# A helical minibinder on the acidic loops of flavodoxin

The surface covered by this binder was a patch of loops and adjoining helix on flavodoxin from *Maridesulfovibrio salexigens*. It presented a tryptophan and a tyrosine, a polar threonine-bearing loop, and many acidic side chains.

Target sequence: MSKSLIVYGSTTGNTETAAEYVAEAFENKEIDVELKNVTDVSVADLGNGYDIVLFGCSTWGEEEIELQDDFIPLYDSLENADLKGKKVSVFGCGDSDYTYFCGAVDAIEEKLEKMGAVVIGDSLKIDGDPERDEIVSWGSGIADKI

Starting binder, 88 residues: SREERMEKGERRARHIAYEMLMDIKQGGPDGVREALARLASPEGRAEFKALVRKHLPEGFTDEEVDELFEVFEELFRELLEKALAKMQ

The binder's first helix made most of the interface. Its His15, Tyr18, Glu19 and Met22 gathered around the target's Trp60, while Arg12, Arg14 and Lys25 paired with target carboxylates. All structures and changes in binding came from computation, not from measurement.

Each variant was built on the running best and compared with it. Swaps always refer to binder residues.

## Variant 1

Swapping Arg14 to His, His55 to Leu and Lys86 to Arg gave a poorer predicted binder. Arg14 and Lys86 had formed salt bridges with target Glu66 and Asp97, and His55 had hydrogen-bonded to the backbone of target Thr11. Leucine cannot make that bond, but with no reliable model of the complex, the cause remained uncertain.

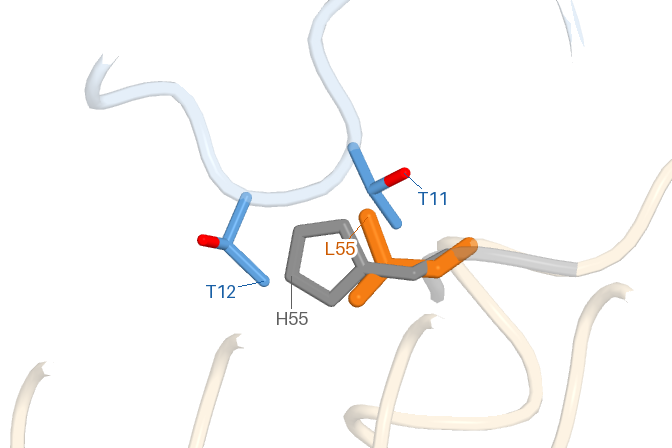
His55 to Leu beside target Thr11 and Thr12, with the old side chain gray, the new one orange and target residues blue. Each close-up shows one of several predicted models, with close polar atoms joined by dashes; a bond that most other predictions lack is treated as absent in the text.

## Variant 2

With His15 to Gln and Met22 to His, the modelled interaction got stronger. Gln15 gave up histidine's hydrogen bond to target Glu66 but bonded to Thr11 and Trp60, and still held the Asp69 backbone. His22 lay against target Asp95 and Gly128, as methionine had, and added a hydrogen bond to Asp127. Both side chains plausibly suited these polar loops, though neither was tested alone. This variant became the running best.

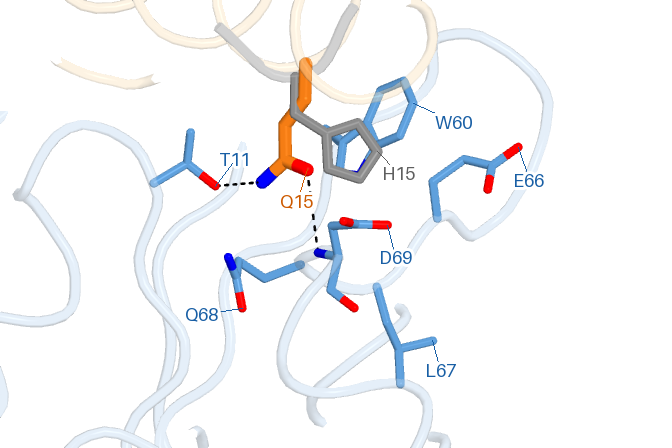
His15 to Gln among target Thr11, Trp60, Glu66, Gln68 and Asp69.

## Variant 3

Glu70 to Ala and Glu74 to Pro, in the binder's fourth helix, brought a predicted gain. Neither position touched the target consistently before or after, so contacts did not explain it. Shedding negative charge may have eased the approach to an acidic protein. Both swaps were carried forward.

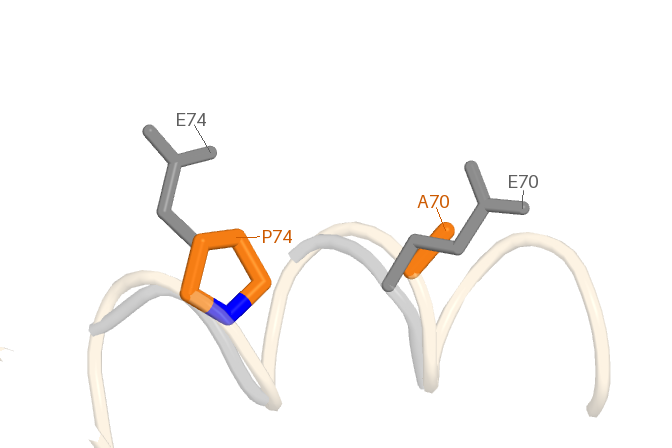
Glu70 to Ala and Glu74 to Pro, with no target residue near enough to draw.

## Variant 4

Arg12 to Asn together with Glu19 to Gln produced a large predicted loss. Arg12 had paired with target Asp69 and Asp70, while Glu19 had hydrogen-bonded to the side chain and backbone of target Thr12. The variant could not be placed with confidence. Neutral amides form no salt bridges and accept hydrogen bonds less strongly than carboxylates, so either swap could have loosened an anchor.

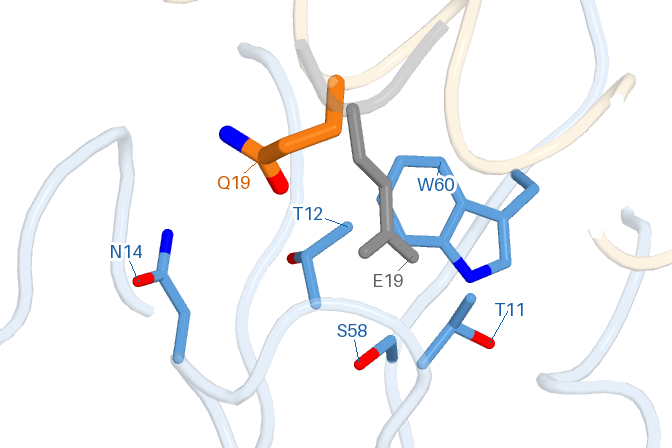
Glu19 to Gln near target Thr12, Asn14 and Trp60.

## Variant 5

The modelled interaction got much weaker with Gln15 to His and Asp23 to Gly. His15 regained its bond to target Glu66 but lacked glutamine's bonds to Thr11 and the Asp69 backbone. Gly23 lost the hydrogen bond to target Asn14, and the binder's Tyr18 came away from target Tyr98. The ring at position 15 may have seated the helix differently.

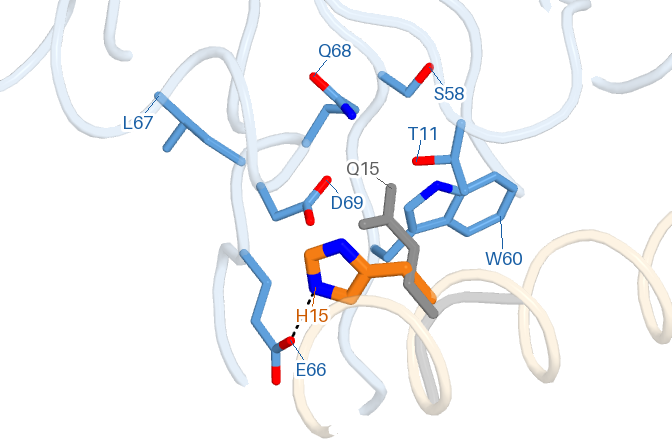
Gln15 to His among target Thr11, Trp60, Glu66 and Asp69.

## Variant 6

Lys8 to Arg, Tyr18 to Phe and Asp23 to Gly left predicted binding about the same. Arg8 formed salt bridges with target Asp69 and Asp70, and Phe18 preserved the packing on Trp60 and Tyr98. Losses, including the bond from position 23 to target Asn14, may have offset the new bridges. The tolerance of Gly23 here suggested that His15 was the greater liability in variant 5.

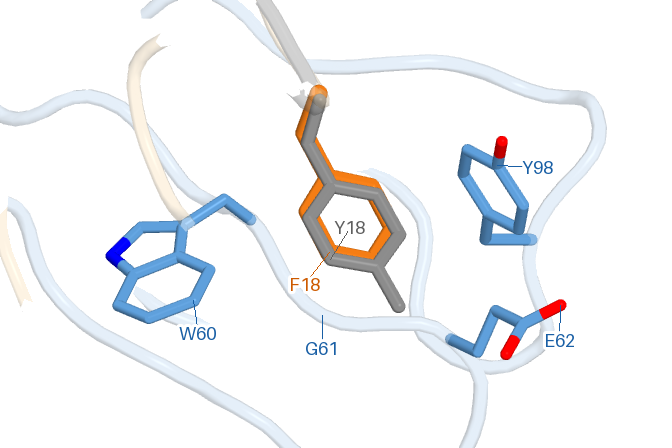
Tyr18 to Phe beside target Trp60, Gly61, Glu62 and Tyr98.

## Variant 7

Combining Lys8 to Arg, Tyr18 to His and Gln26 to Arg was expected neither to help nor to hurt. The arginines paired with target Asp69, Asp70 and Asp129, while His18 stayed against target Trp60 and hydrogen-bonded to Tyr98. The binder's His55 lost its backbone bond to target Thr11. Exposed salt bridges often barely repay the cost of displacing water, which may have applied here. The running best was unchanged.

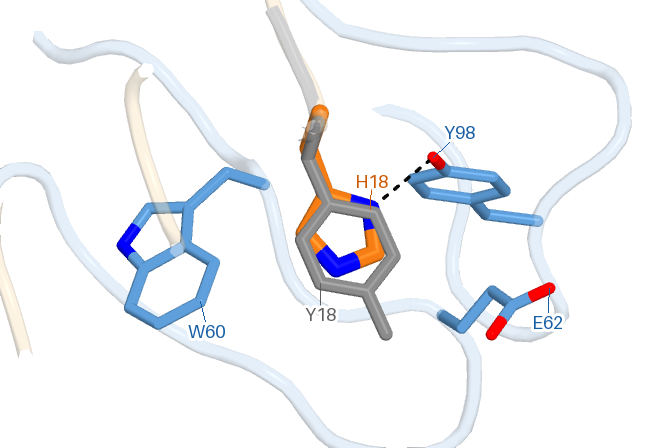
Tyr18 to His beside target Trp60, Glu62 and Tyr98.

## Variant 8

Tyr18 to Ile with Lys25 to Met made a far poorer predicted binder. Tyr18 had rested against target Trp60, Glu62 and Tyr98, and Lys25 had paired with Asp95 and Asp97. No dependable bound structure emerged. Losing the flat ring, the positive charge or both could have been responsible.

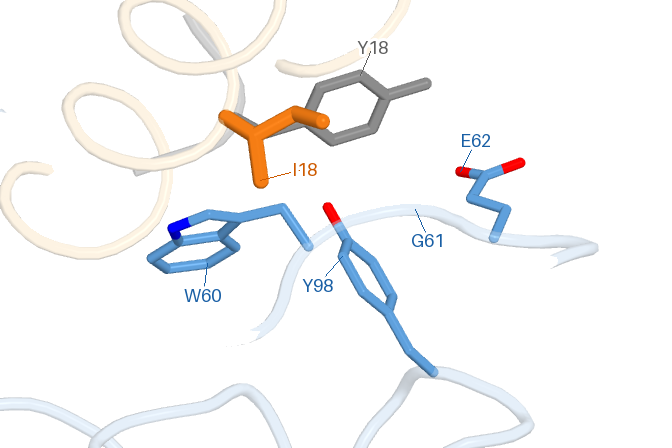
Tyr18 to Ile near target Trp60, Gly61, Glu62 and Tyr98.

## Variant 9

Tyr18 to Ile, this time with Glu19 to Leu, was expected to hurt badly. Besides removing the ring from beside target Trp60, these swaps left position 19 without a side chain able to hydrogen-bond to target Thr12. The binder's placement was again uncertain, but hydrophobic bulk seemed a poor substitute for either feature.

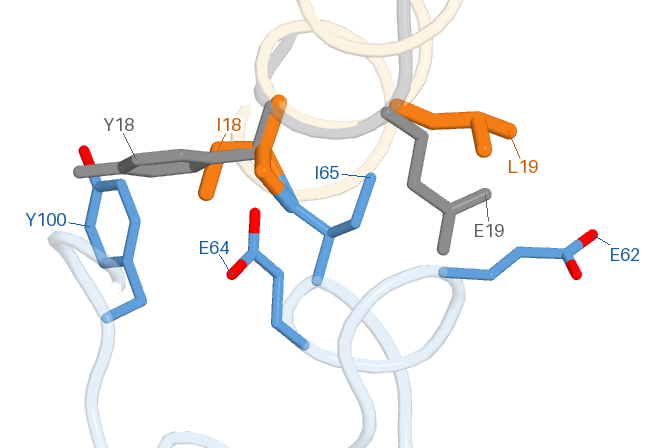
Tyr18 to Ile and Glu19 to Leu, with the old binder laid onto the new pose near target Glu62, Glu64, Ile65 and Tyr100.

## Variant 10

Arg11 to Leu, Asp23 to Asn and Arg33 to Glu yielded a better predicted binder. Leu11 settled against target Asp69, giving up arginine's salt bridges to Glu66 and Asp69. Asn23 kept the hydrogen bond to target Asn14 without putting a negative charge beside Asp129. Position 33 made no lasting contact. Relief of repulsion was a plausible explanation, although no swap was isolated. All three entered the running best.

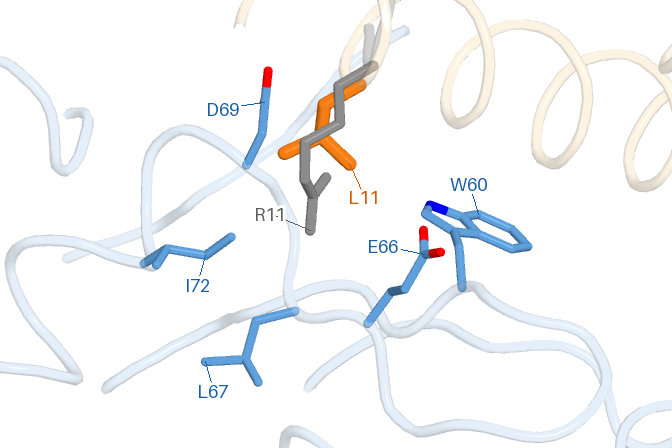
Arg11 to Leu near target Trp60, Glu66 and Asp69.

## Variant 11

After Gln15 to Asn and His22 to Met, the modelled interaction got far weaker. The shorter Asn15 bonded to target Thr11 and the Asp69 backbone but no longer to the Leu67 backbone. Met22 kept much of the packing yet lost histidine's hydrogen bonds to target Asp95 and Gly128. Reach at one position and polarity at the other may both have mattered.

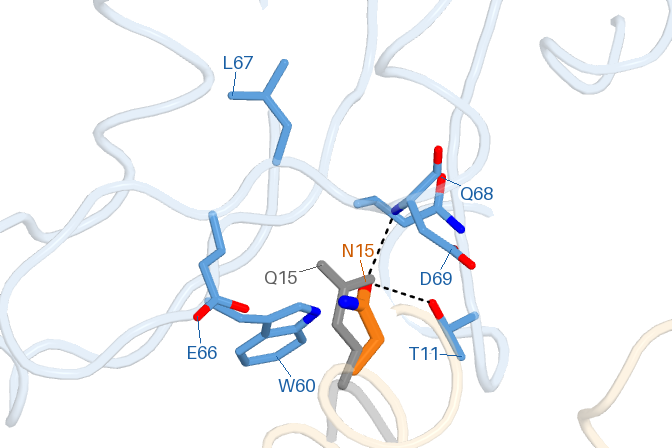
Gln15 to Asn among target Thr11, Trp60, Leu67 and Asp69.

## Variant 12

Gly27 to Arg and Asp30 to Glu led to a large predicted loss. Neither position engaged the target steadily in either form, and shifts elsewhere, such as the binder's Leu79 leaving target Glu62, offered no clear explanation. Glycine may have been needed for the turn between the binder's first two helices.

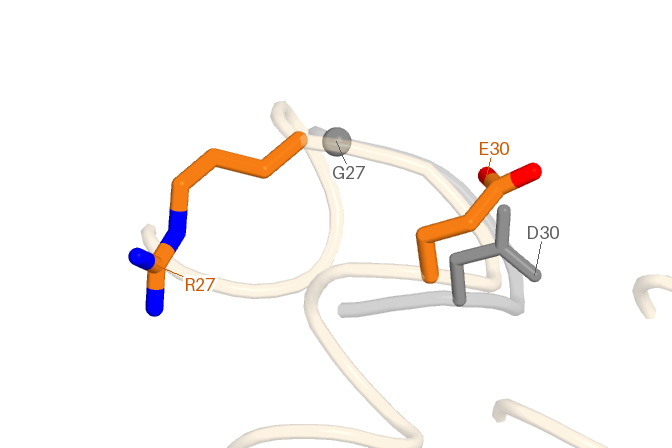
Gly27 to Arg and Asp30 to Glu, with no target residue within drawing range.

## Variant 13

Glu58 to Lys and Phe60 to Tyr, in a binder loop, made no appreciable difference to predicted binding. Neither old nor new side chains held on to the target. A salt bridge appeared between the binder's Arg14 and target Glu66 without evident benefit, and the swaps were not kept.

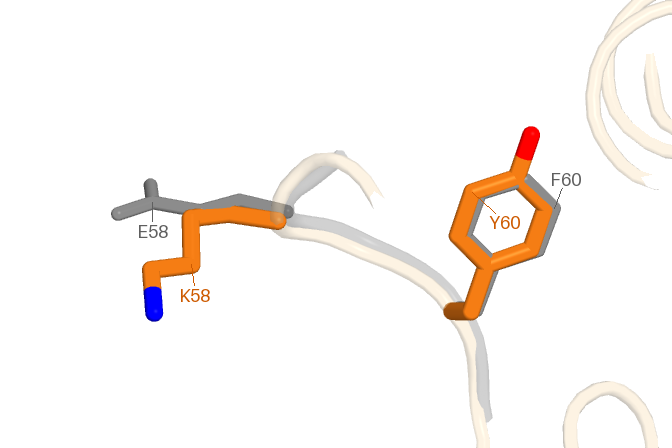
Glu58 to Lys and Phe60 to Tyr, with no target residue close enough to show.

## Variant 14

With Met20 to Leu, His55 to Tyr and Glu58 to Lys, the modelled interaction held roughly level. Tyr55 touched target Thr11 as well as Thr12, while positions 20 and 58 stayed out of the interface. This edge of the site apparently accepted a larger ring without rewarding it, and the running best stood.

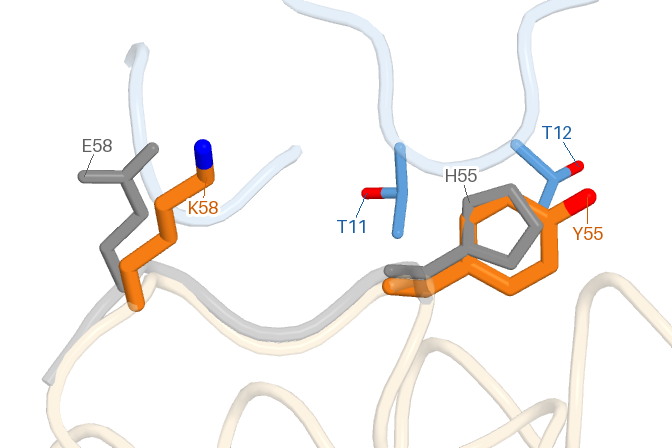
His55 to Tyr and Glu58 to Lys, shown with target Thr11 and Thr12.

## Variant 15

Gln15 to His, His22 to Met and Glu58 to Lys were together expected to hurt. His15 traded bonds to the target backbone at Leu67 and Asp69 for one to Glu66, and Met22 lost those to Asp95 and Gly128. New salt bridges from the binder's Lys8 and Arg14 did not compensate. Since Lys58 had appeared in two neutral variants, the reversions at 15 and 22 were the likelier cause.

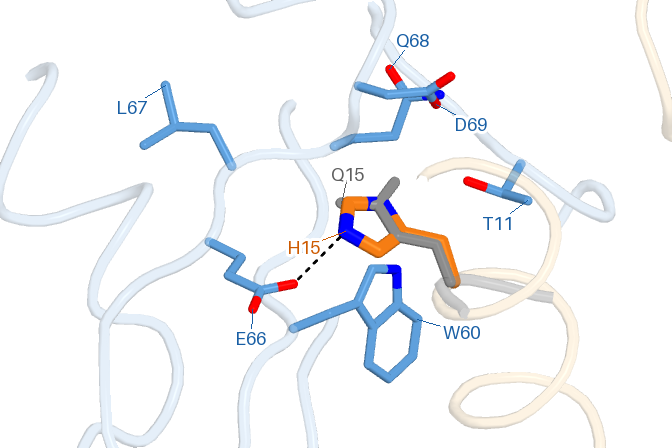
Gln15 to His beside target Trp60, Glu66, Leu67 and Asp69.

## Variant 16

Swapping Tyr18 to Gln and Lys82 to Arg resulted in a predicted loss. Arg82 preserved the salt bridge to target Glu62. Gln18 still touched target Trp60 and bonded to the Gly61 backbone, but no longer lay against Glu62 or Tyr98. The missing aromatic surface was the more probable cost.

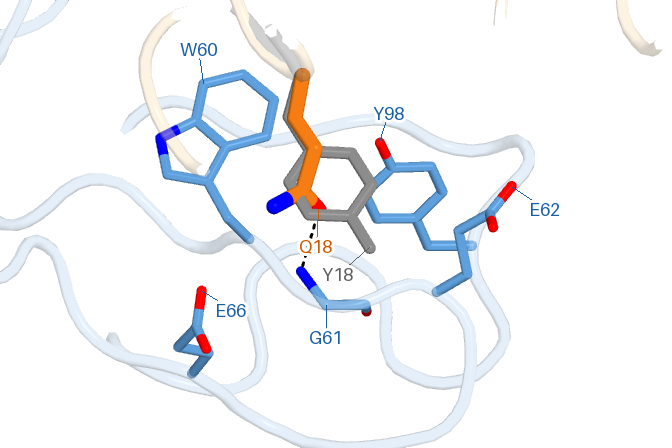
Tyr18 to Gln near target Trp60, Gly61, Glu62 and Tyr98.

## Variant 17

The variant carrying Gln15 to Ser, Tyr18 to Ser and His22 to Leu was a much poorer predicted binder. The replaced residues had all packed around target Trp60, with Gln15 and His22 also bonding to the target backbone. No trustworthy arrangement was found. The serines were probably too small to fill those roles, and leucine offered no polar group.

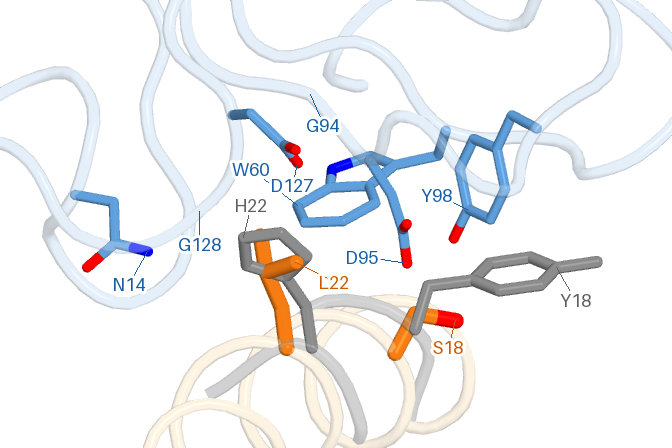
His22 to Leu and Tyr18 to Ser near target Trp60, Asp95, Tyr98 and Gly128.

## Variant 18

Arg12 to Met and Gln26 to Tyr weakened the modelled interaction greatly. Arg12 had bridged to target Asp69 and Asp70, and Gln26 had rested on target Gly128. The new complex was too uncertain to interpret. As in variant 4, losing the arginine's charge was a reasonable suspect, though a bulky Tyr26 might also have interfered.

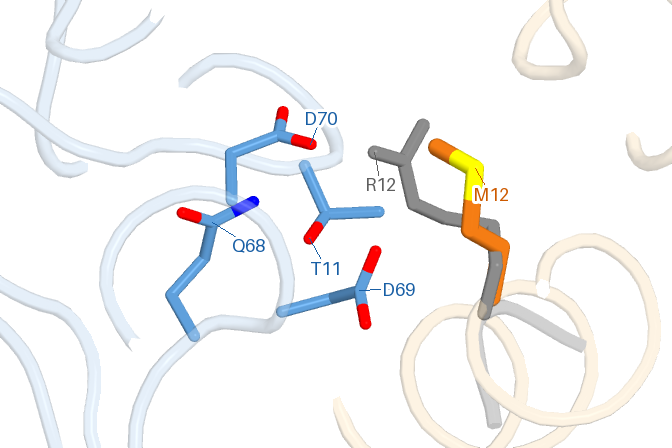
Arg12 to Met near target Thr11, Gln68, Asp69 and Asp70.

## Variant 19

Tyr18 to Phe, His22 to Met and His55 to Phe gave a poorer predicted binder. Phe18 kept tyrosine's packing partners, and Phe55 lay against target Thr11 and Thr12. Met22 again lacked the hydrogen bonds to target Asp95 and Gly128, and the binder's Gln15 lost its bond to the target's Leu67 backbone. Because similar rings had been tolerated at 18 and 55, suspicion fell mainly on Met22.

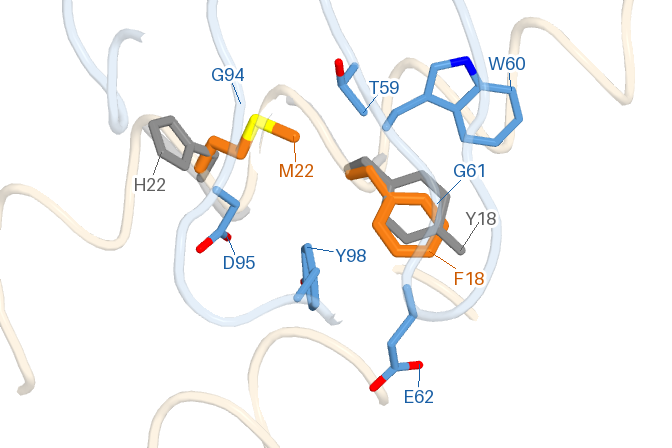
His22 to Met and Tyr18 to Phe among target Trp60, Glu62, Asp95 and Tyr98.

## The resulting design

The best design overall was variant 10, a far better predicted binder than the start, with a confidently modelled interface. It carried Arg11 to Leu, His15 to Gln, Met22 to His, Asp23 to Asn, Arg33 to Glu, Glu70 to Ala and Glu74 to Pro.

Final sequence: SREERMEKGELRARQIAYEMLHNIKQGGPDGVEEALARLASPEGRAEFKALVRKHLPEGFTDEEVDELFAVFEPLFRELLEKALAKMQ

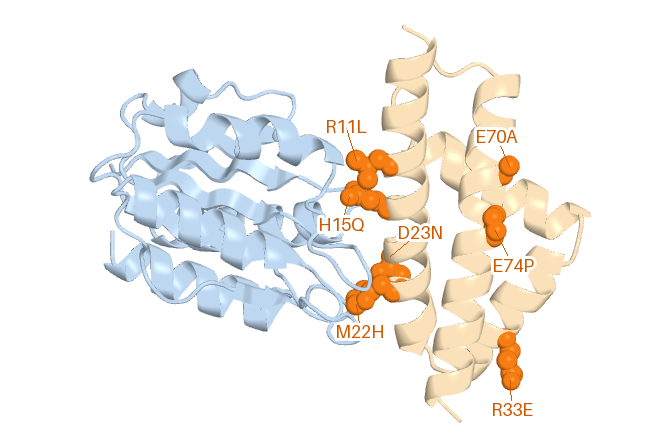
The whole final complex, with the target pale blue, the binder pale orange and side chains that differ from the start as orange spheres.

## What this surface asked of a binder

The predictions favored a helix that packed around target Trp60 and hydrogen-bonded to the surrounding loops. Swaps always came in groups, so the preferences at single positions were inferences. At the centre, binder position 15 did best as glutamine, long enough to reach the target backbone at Leu67 and Asp69. Position 18 called for a flat ring against target Trp60 and Tyr98, with phenylalanine and histidine tolerated in place of tyrosine. Position 22 did best as histidine, which could both pack and hydrogen-bond near target Asp95 and Gly128.

Around this core, the predictions favored keeping Arg12 opposite target Asp69 and Asp70, Glu19 at target Thr12 and Asn14, and Lys25 opposite target Asp95 and Asp97. A neutral amide at binder position 23 appeared to suit the spot between target Asn14 and Asp129.

The models disfavored variants that removed the ring at 18, replaced Gln15, put an aliphatic side chain at 22, or neutralized 12, 19 or 25. Replacing Gly27 and Asp30 together was also costly, despite their lack of steady contact. Extra salt bridges at the rim brought no evident predicted gain, suggesting that even on this acidic surface, well-placed rings and hydrogen bonds counted for more than added positive charge.